Researcher: The target is a DJ-1/PfpI family protein from Legionella pneumophila. Its site combines a largely hydrophobic helical surface with neighbouring strands and loops, and the binder is a 93-residue minibinder.

Target sequence: MPTSKKILMIVGDFNEDLEVYFPYQAMLMNNYLIDTVSPGKNKGDFIQTAVHDLDKPHLQSYTEKLGHLFPITADFSKITLKDYDALIIPGGRAAEYQRLNKDILAITRHFHETNKPIACICHGIQILAEALRNPVI

Starting binder: ERRFDLRLDGNTVTVTDDDGNVWVVRLEDRRIIETDDFVFVFAIIEDDDGDTYSFLVLFDADTNEVIAMRATEVYRDDGKYVIESVPVTATRN

The predicted pose of the binder on its target:
Amino acid sequence: MPTSKKILMIVGDFNEDLEVYFPYQAMLMNNYLIDTVSPGKNKGDFIQTAVHDLDKPHLQSYTEKLGHLFPITADFSKITLKDYDALIIPGGRAAEYQRLNKDILAITRHFHETNKPIACICHGIQILAEALRNPVI
Amino acid sequence: ERRFDLRLDGNTVTVTDDDGNVWVVRLEDRRIIETDDFVFVFAIIEDDDGDTYSFLVLFDADTNEVIAMRATEVYRDDGKYVIESVPVTATRN
């Protein structure tokens, strides 16, 4: 019998909608367990996703629309990092504030230092870069 | 327990449930990904009650058979948001 993997996904308001829903579904499709967490949030809370507004092609950049609500499935303050096999960091505007959060950086560093996989999507790479640049925050 | 059927035709997804409701969604680039061997499809809908349903389906590109599929429901229960798997079937035309 294959052993299930347990995945941690750090989410936040204005993550890109697809970058949260798709990896969540993909992990379930592979029979992995997955928890979503966000600083200051508990199981049953939610984040608000965002979607690029592509209806204005004349603009030099994109604006955003509200996407959907995505549930928090575990309490941020109660997670036991050693129980997780991999980390997923979705992108979007959330990365702008997440990269400044010391708890998020410390979690990211845990997966790096323990040689566990880290998957970053789009702007989520900024969290990883910040964690590796400042290892004592 | 609500059940869904997803039908992919080109870039258009038609989702039906067992109550006869129908959603038609035109997928944009990042929501359908075709390789030589596989077709990945992601779709998301909201029902009249405001519950969100998301679907991820993997088709064999040659045979159109479903290799894997998952659907989830997001709903509010007693002030708490919950995500759960729901049954889905899928077909590619």
């Amino acid at each position: 019998m294959p052993t299930s993997k347990k995945i941690l996904m750090i989410v936040g308001d204005f993550n890109e909608d697809l970058e949260v829903y798709f990896p969540y579904q993909a992990m379930l499709m592979n029979n992995y367990l997955i928890d979503t967490v966000s600083p200051g949030k508990n199981k049953g809370d939610f984040i608000q996703t965002a979607v690029h507004d592509l209806d204005k092609p004349h603009l030099q950049s994109y604006t955003e629309k509200l996407g959907h609500l995505f549930p928090i499935t575990a309490d941020f303050s109660k997670i036991t990092l050693k129980d997780y096999d991999a980390l997923i960091i979705p992108g979007g505007r959330a990365a702008e504030y997440q990269r400044l959060n010391k708890d998020i950086l410390a979690i990211t560093r845990h997966f790096h230092e323990t040689n566990k996989p880290i998957a970053c999507i789009c702007h989520g790479i900024q969290i990883l870069a910040e964690a590796l640049r400042n290892p004592v925050i | 327990e609500r059940r869904f059927d997803l039908r992919l035709d080109g870039n258009t997804v038609t989702v039906t449930d067992d109550d006869g409701n129908v959603w038609v969604v035109r997928l944009e680039d990042r929501r359908i990904i075709e390789t030589d061997d596989f077709v990945f499809v992601f779709a998301i809908i909201e029902d009249d009650d405001g519950d969100t349903y998301s679907f991820l389906v993997l088709f064999d590109a040659d045979t159109n058979e479903v290799i894997a599929m998952r659907a989830t429901e997001v709903y509010r229960d007693d002030g708490k948001y919950v995500i759960e798997s729901v049954p889905v079937t899928a077909t590619r035309n």

How do the two meet?

Modeller: Every structure and binding outcome here is computed, and none is measured. The binder lays its strands across the target's helical residues Leu18, Tyr21, Phe22, Gln25 and Met29. Its eighth strand reaches target Gly44 and Pro71, while two arginines in a binder loop pair with target Glu16 and Asp17.

Researcher: What happens with L56N, R70F and V74F, in strands 6 and 7?

Modeller: Together they are predicted to be strongly deleterious. Binder Leu56 originally sits among target Phe22, Gln25, Ala26 and Met29, Arg70 hydrogen-bonds to target Asn31 and the Leu28 backbone, and Val74 touches target Pro71. The variant has no reliable placement. A polar asparagine in a greasy patch is a plausible cause, but the two phenylalanines could also contribute.

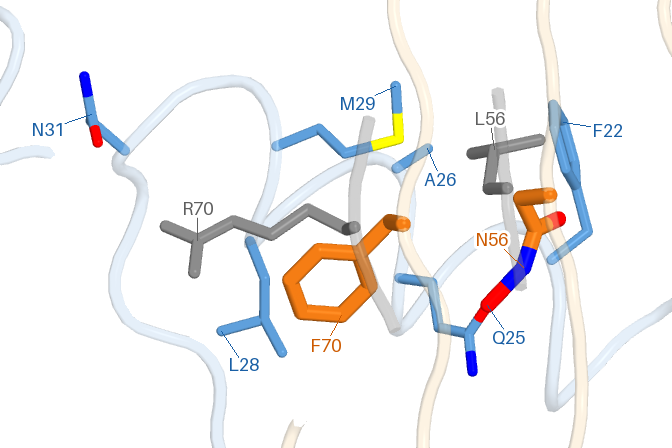
R70F and L56N near target Phe22, Gln25, Leu28 and Met29, with old side chains gray, new ones orange and target residues blue. Here and below, any dashes link polar atoms that lie close in one sampled model; the text goes by what most predictions agree on, which may be fewer bonds.

Researcher: And the loop changes R30Q and T63N?

Modeller: This pair is predicted to be neutral. Binder Arg30 gives up its salt bridge to target Glu16, and the glutamine only grazes target Leu18. Position 63 has no stable contact either way. Binder Arg70 also loses its hydrogen bonds, so these polar links appear dispensable.

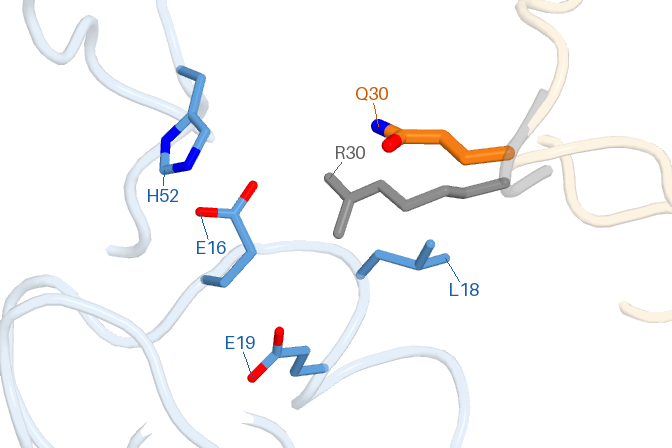
R30Q beside target Glu16 and Leu18.

Researcher: What about I83L, in strand 8?

Modeller: It is predicted to be deleterious. Leucine lies against the same target residues as isoleucine, Tyr24, Phe70 and Pro71, so the contacts leave the loss unexplained. Isoleucine branches close to the backbone, which may better suit the strand or this aromatic patch.

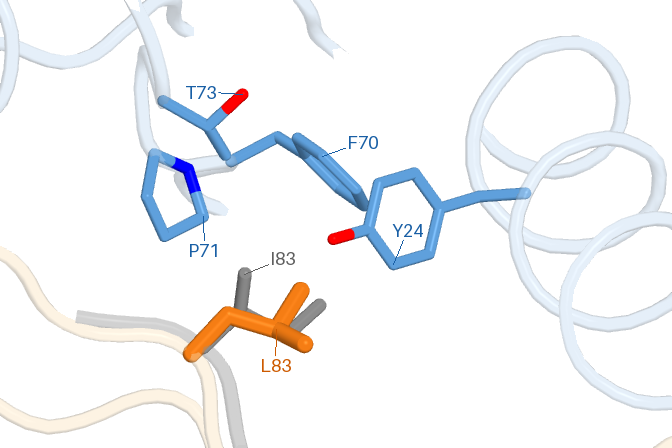
I83L among target Tyr24, Phe70 and Pro71.

Researcher: How does K80R fare in the same strand?

Modeller: The prediction is neutral. Both side chains rest against target Gly44, and binder Val74 picks up a contact with target Tyr21. Arginine preserves a long, positively charged side chain, which probably makes it an adequate substitute.

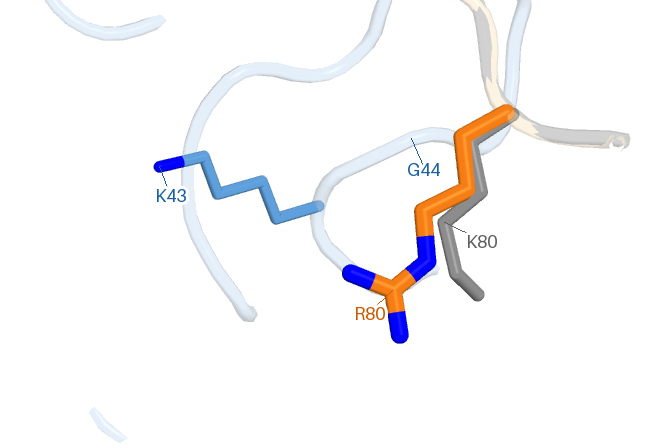
K80R next to target Lys43 and Gly44.

Researcher: And S85V, further along?

Modeller: That too is predicted to be neutral, so the starting design remains the running best. Serine and valine each only brush target Leu28, apparently leaving the added hydrophobic surface little to cover.

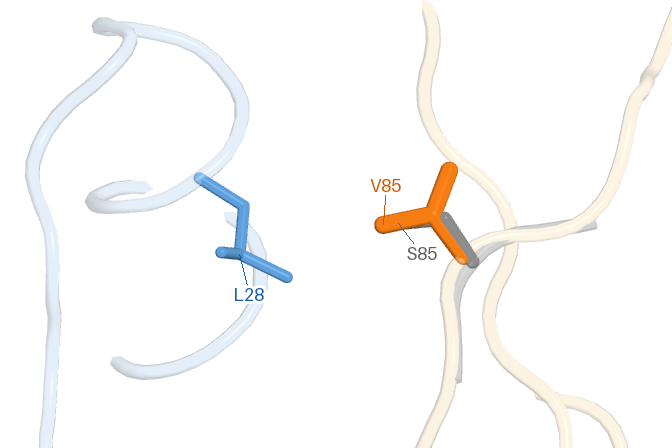
S85V near target Leu28.

Researcher: What does L58M do in strand 6?

Modeller: This change is predicted to be beneficial and is carried forward. Binder Leu58 has no consistent target contact, whereas methionine reaches target Met29. Its longer, flexible side chain seems to extend the hydrophobic interface. Binder Ile33 also comes into contact with target Phe22.

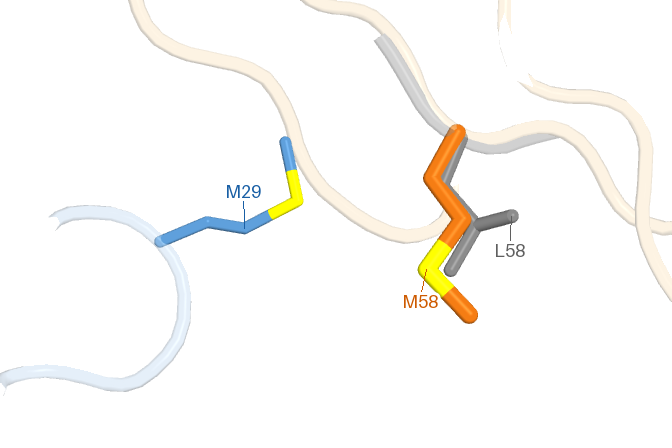
L58M beside target Met29.

Researcher: On that background, what about D5S, F42I and T72S?

Modeller: The combination is predicted to be beneficial and becomes the running best. In strand 5, binder Ile42 keeps the phenylalanine's contacts with target Leu18 and Phe22 but lets go of Tyr21. In strand 7, Ser72 retains the threonine's hydrogen bond to target Gln25 without its packing. Position 5 stays off the interface. Elsewhere, binder Arg31 regains its salt bridge to target Asp17, while the Ile33 and Met58 contacts fade. Smaller side chains may let the sheet settle more comfortably, but no single change can take the credit.

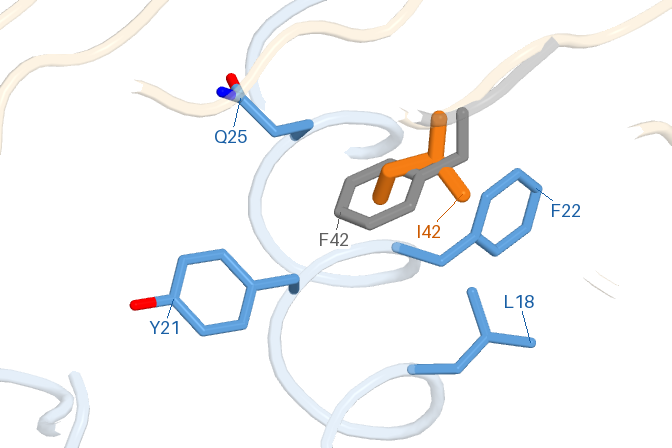
F42I among target Leu18, Tyr21, Phe22 and Gln25.

Researcher: What comes of L56F?

Modeller: Phenylalanine there is predicted to be deleterious. Like leucine, it touches target Phe22, Gln25, Ala26 and Met29, but nearby binder Ser54 loses its backbone hydrogen bond to Gln25. The bulkier ring may push the strand out of position.

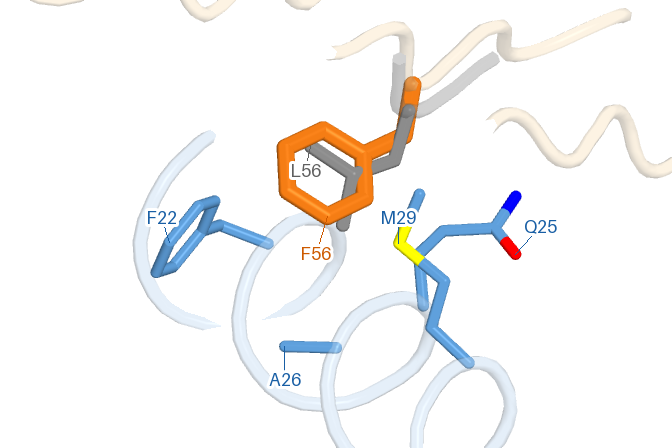
L56F among target Phe22, Gln25, Ala26 and Met29.

Researcher: And R70L with A71P, in strand 7?

Modeller: The predicted effect is strongly deleterious. In the running best, binder Arg70 hydrogen-bonds to target Gln25 and lies across Leu28 and Met29, while Ala71 skims Gln25. The variant cannot be placed with confidence. Proline lacks the backbone hydrogen used in strand pairing and may disrupt the sheet, though its effect is not isolated.

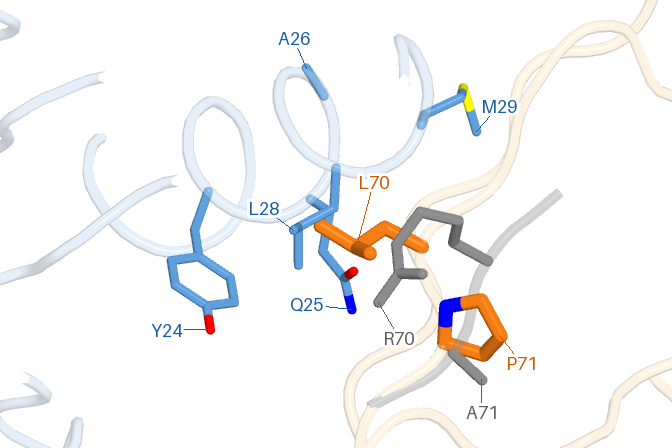
R70L and A71P, superimposed on the earlier design's pose, near target Gln25, Leu28 and Met29.

Researcher: What does R30Q do by itself?

Modeller: Alone, it is predicted to be neutral and is not kept. The salt bridge to target Glu16 again gives way to a glancing contact with Leu18, while binder Ile33 and Met58 recover their contacts with target Phe22 and Met29. This loop's charge pair seems to add little, perhaps because water competes for it.

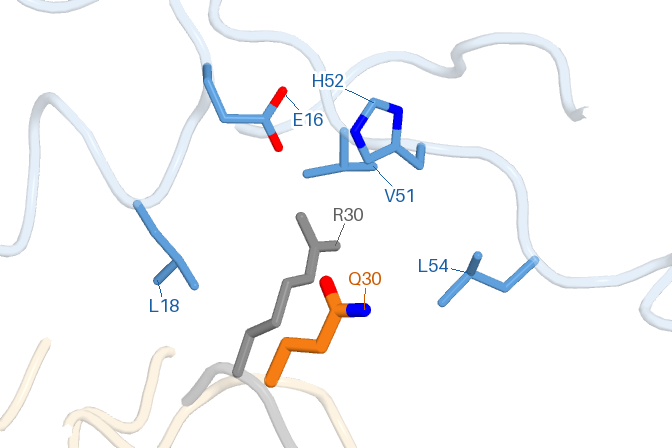
R30Q with target Glu16, Leu18 and His52.

Researcher: How about T52Y, M69F and Y81I?

Modeller: These are predicted to be strongly deleterious as a group. Binder Tyr52, in strand 6, rests on target His68, which threonine hardly reaches, and position 69, in strand 7, still only grazes target Met29. In strand 8, Ile81 keeps the tyrosine's backbone hydrogen bond with target Gly44 and its packing against Phe46 and Pro71, but loses Leu69. Binder Met58 gains target Met29. Losing the broad aromatic ring may matter, although these modest contact differences do not fully explain so large a drop.

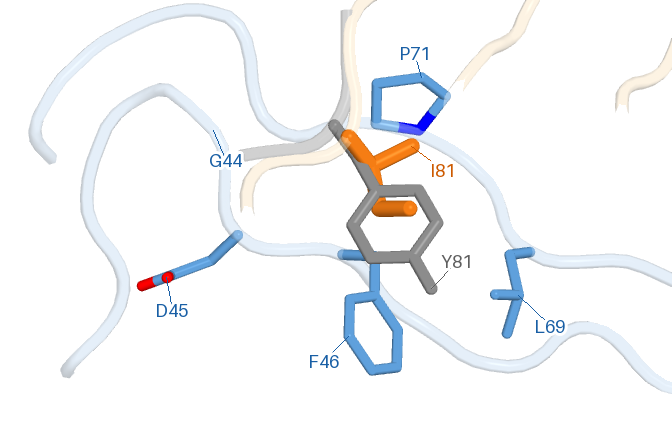
Y81I with target Gly44, Phe46, Leu69 and Pro71.

Researcher: What follows from R30Y, Y81E and V82A?

Modeller: This variant is also predicted to be strongly deleterious. The binder shifts, and none of the new residues holds a stable contact. Gone are binder Tyr81's backbone pairing and ring packing, Val82's light touch on target Pro71, Lys80's contact with target Gly44, and both loop salt bridges. Since glutamine is tolerated at position 30, a charged glutamate facing the hydrophobic patch at position 81 is the likelier culprit, though that is an inference.

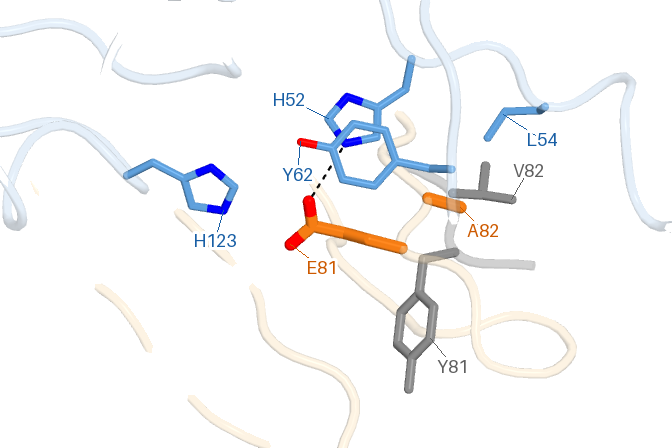
Y81E and V82A, with the old binder superimposed on the new pose, near target His52, Leu54, Tyr62 and His123.

Researcher: And K80S alone?

Modeller: That single change is predicted to be strongly deleterious. Serine loses the lysine's contact with target Gly44, and the binder adopts a different pose. Given that arginine is tolerated, length or positive charge probably helps position this end of strand 8.

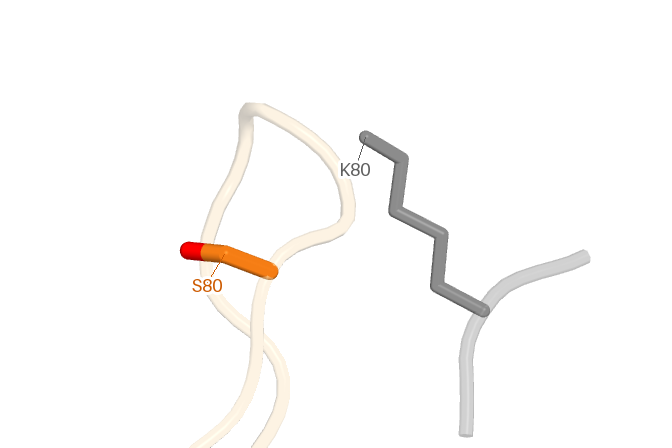
K80S, with the old binder superimposed on the new pose and no target residue near enough to draw.

Researcher: What about F55K, L56V and K80T?

Modeller: The prediction is strongly deleterious, with no dependable pose. Binder Phe55, in strand 6, originally just brushes target Gln25, so lysine might instead disturb the binder's own fold. Valine shortens the side chain lying between target Phe22 and Met29, and threonine removes the long basic residue beside target Gly44. The K80S result suggests that this last change could do much of the damage.

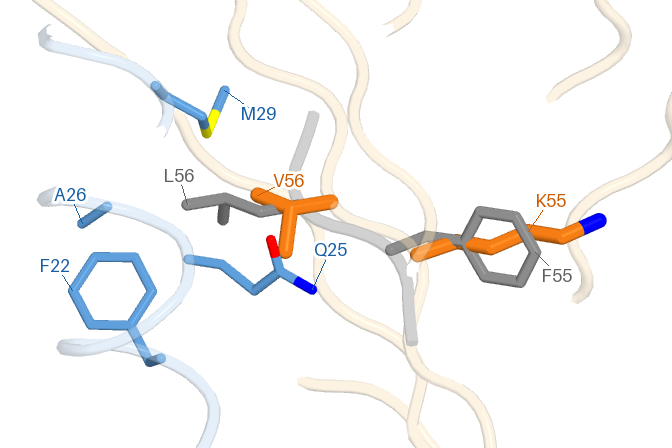
L56V and F55K near target Phe22, Gln25, Ala26 and Met29.

Researcher: How do I42W, I44Q and L56H fare?

Modeller: They are predicted to be strongly deleterious. Beforehand, binder Ile42 covers target Leu18 and Phe22, its strand neighbour Ile44 covers target Tyr21 and His68, and Leu56 spans target Phe22 to Met29. Afterwards, no convincing complex emerges. One very large side chain and two more polar ones probably spoil this hydrophobic face.

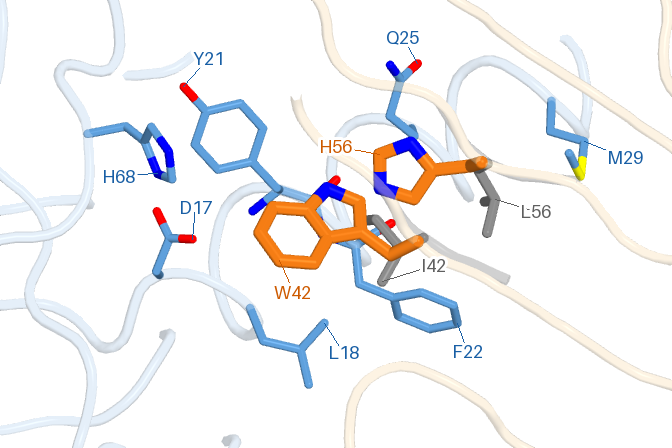
L56H and I42W, overlaid on the earlier design's pose, near target Leu18, Tyr21, Phe22 and Met29.

Researcher: What does R70I do?

Modeller: It is predicted to be neutral, so arginine stays. Isoleucine gives up the hydrogen bond to target Gln25 but lies against Gln25, Leu28 and Met29. Nonpolar contact seems sufficient here, which adds to the suspicion that proline is the problem in the R70L and A71P pair.

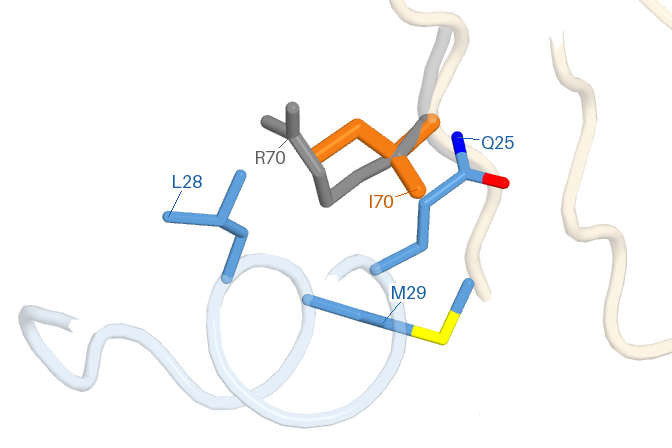
R70I against target Gln25, Leu28 and Met29.

Researcher: And F38E, S54G and V57A, in strands 5 and 6?

Modeller: A strongly deleterious effect is predicted, and the binder's placement becomes uncertain. Binder Ser54 normally touches target Tyr21 and hydrogen-bonds to Gln25 through both backbone and side chain. Glycine removes the hydroxyl and tends to loosen strands. Binder Phe38 and Val57 have no persistent target contact, so replacing them could act through the fold.

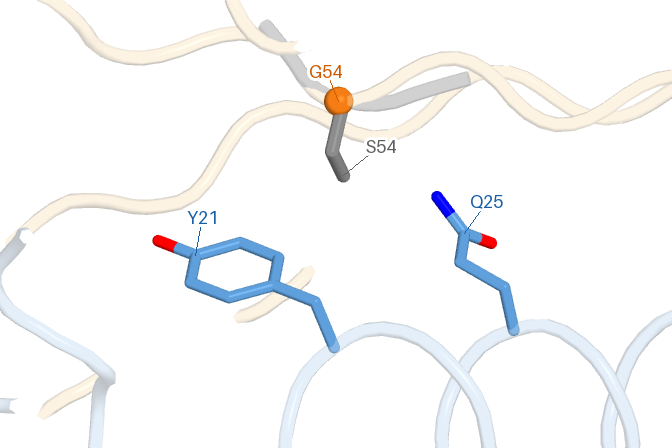
S54G, overlaid on the earlier design's pose, beside target Tyr21 and Gln25.

Researcher: What about R70Y, V74T and I83V?

Modeller: The set is predicted to be deleterious. Binder Tyr70 keeps target Leu28 and Met29 but loses the Gln25 hydrogen bond, Thr74 still meets target Pro71, and Ile33 gains target Phe22. Binder Val83 retains target Tyr24 and Pro71 but no longer reaches Phe70. Alongside I83L, this suggests that the patch prefers isoleucine's shape, although the other changes may share the blame.

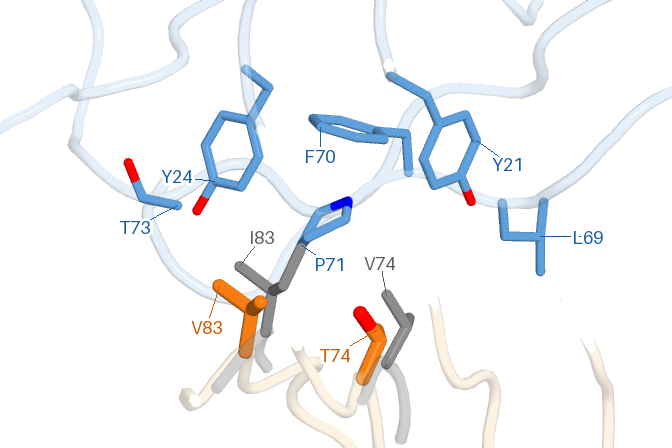
I83V and V74T near target Tyr24, Phe70 and Pro71.

Researcher: What happens with R31A and F38Y?

Modeller: The pair is predicted to be beneficial, and both changes are kept. In the binder loop, Ala31 trades the salt bridge with target Asp17 for a faint contact with Leu18. Tyr38, like the phenylalanine, makes no lasting target contact. Elsewhere, binder Ile33, Ile44 and Thr52 gain contacts with target Phe22, Leu18 and Tyr21, respectively. The sheet may sit more snugly on the helix, but either change could be responsible.

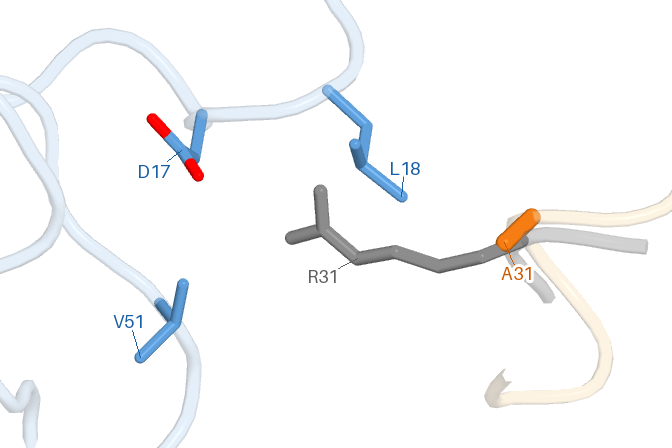
R31A near target Asp17, Leu18 and Val51.

Researcher: Which design is best overall?

Modeller: That last variant, carrying D5S, R31A, F38Y, F42I, L58M and T72S. Together these are predicted to be strongly beneficial relative to the start, and the interface is modelled with confidence.

Final binder: ERRFSLRLDGNTVTVTDDDGNVWVVRLEDRAIIETDDYVFVIAIIEDDDGDTYSFLVMFDADTNEVIAMRASEVYRDDGKYVIESVPVTATRN

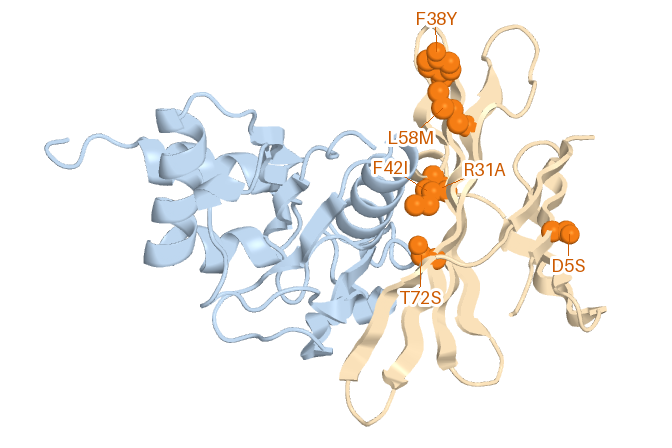
The whole final complex, with the target pale blue, the binder pale orange and side chains that differ from the start as orange spheres.

Researcher: So what does this target want from a binder?

Modeller: The predictions favor a sheet of medium-sized hydrophobic side chains over target Leu18, Tyr21, Phe22 and Met29: binder Ile42, Ile44 and Leu56, extended by Met58. Within that surface, target Gln25 takes hydrogen bonds from the small binder residues Ser54 and Ser72. Position 70 accepts arginine or isoleucine against target Leu28 and Met29.

Along strand 8, they favor a long basic residue at 80, tyrosine at 81 pairing with the target Gly44 backbone and covering Phe46, Leu69 and Pro71, and isoleucine at 83 against target Tyr24, Phe70 and Pro71. Either loop salt bridge appears expendable.

Single changes argue against phenylalanine at 56, serine at 80 and leucine at 83. Less directly, the combined changes warn against polar residues at 44 and 56, losing the ring at 81, and proline or glycine in the contacting strands.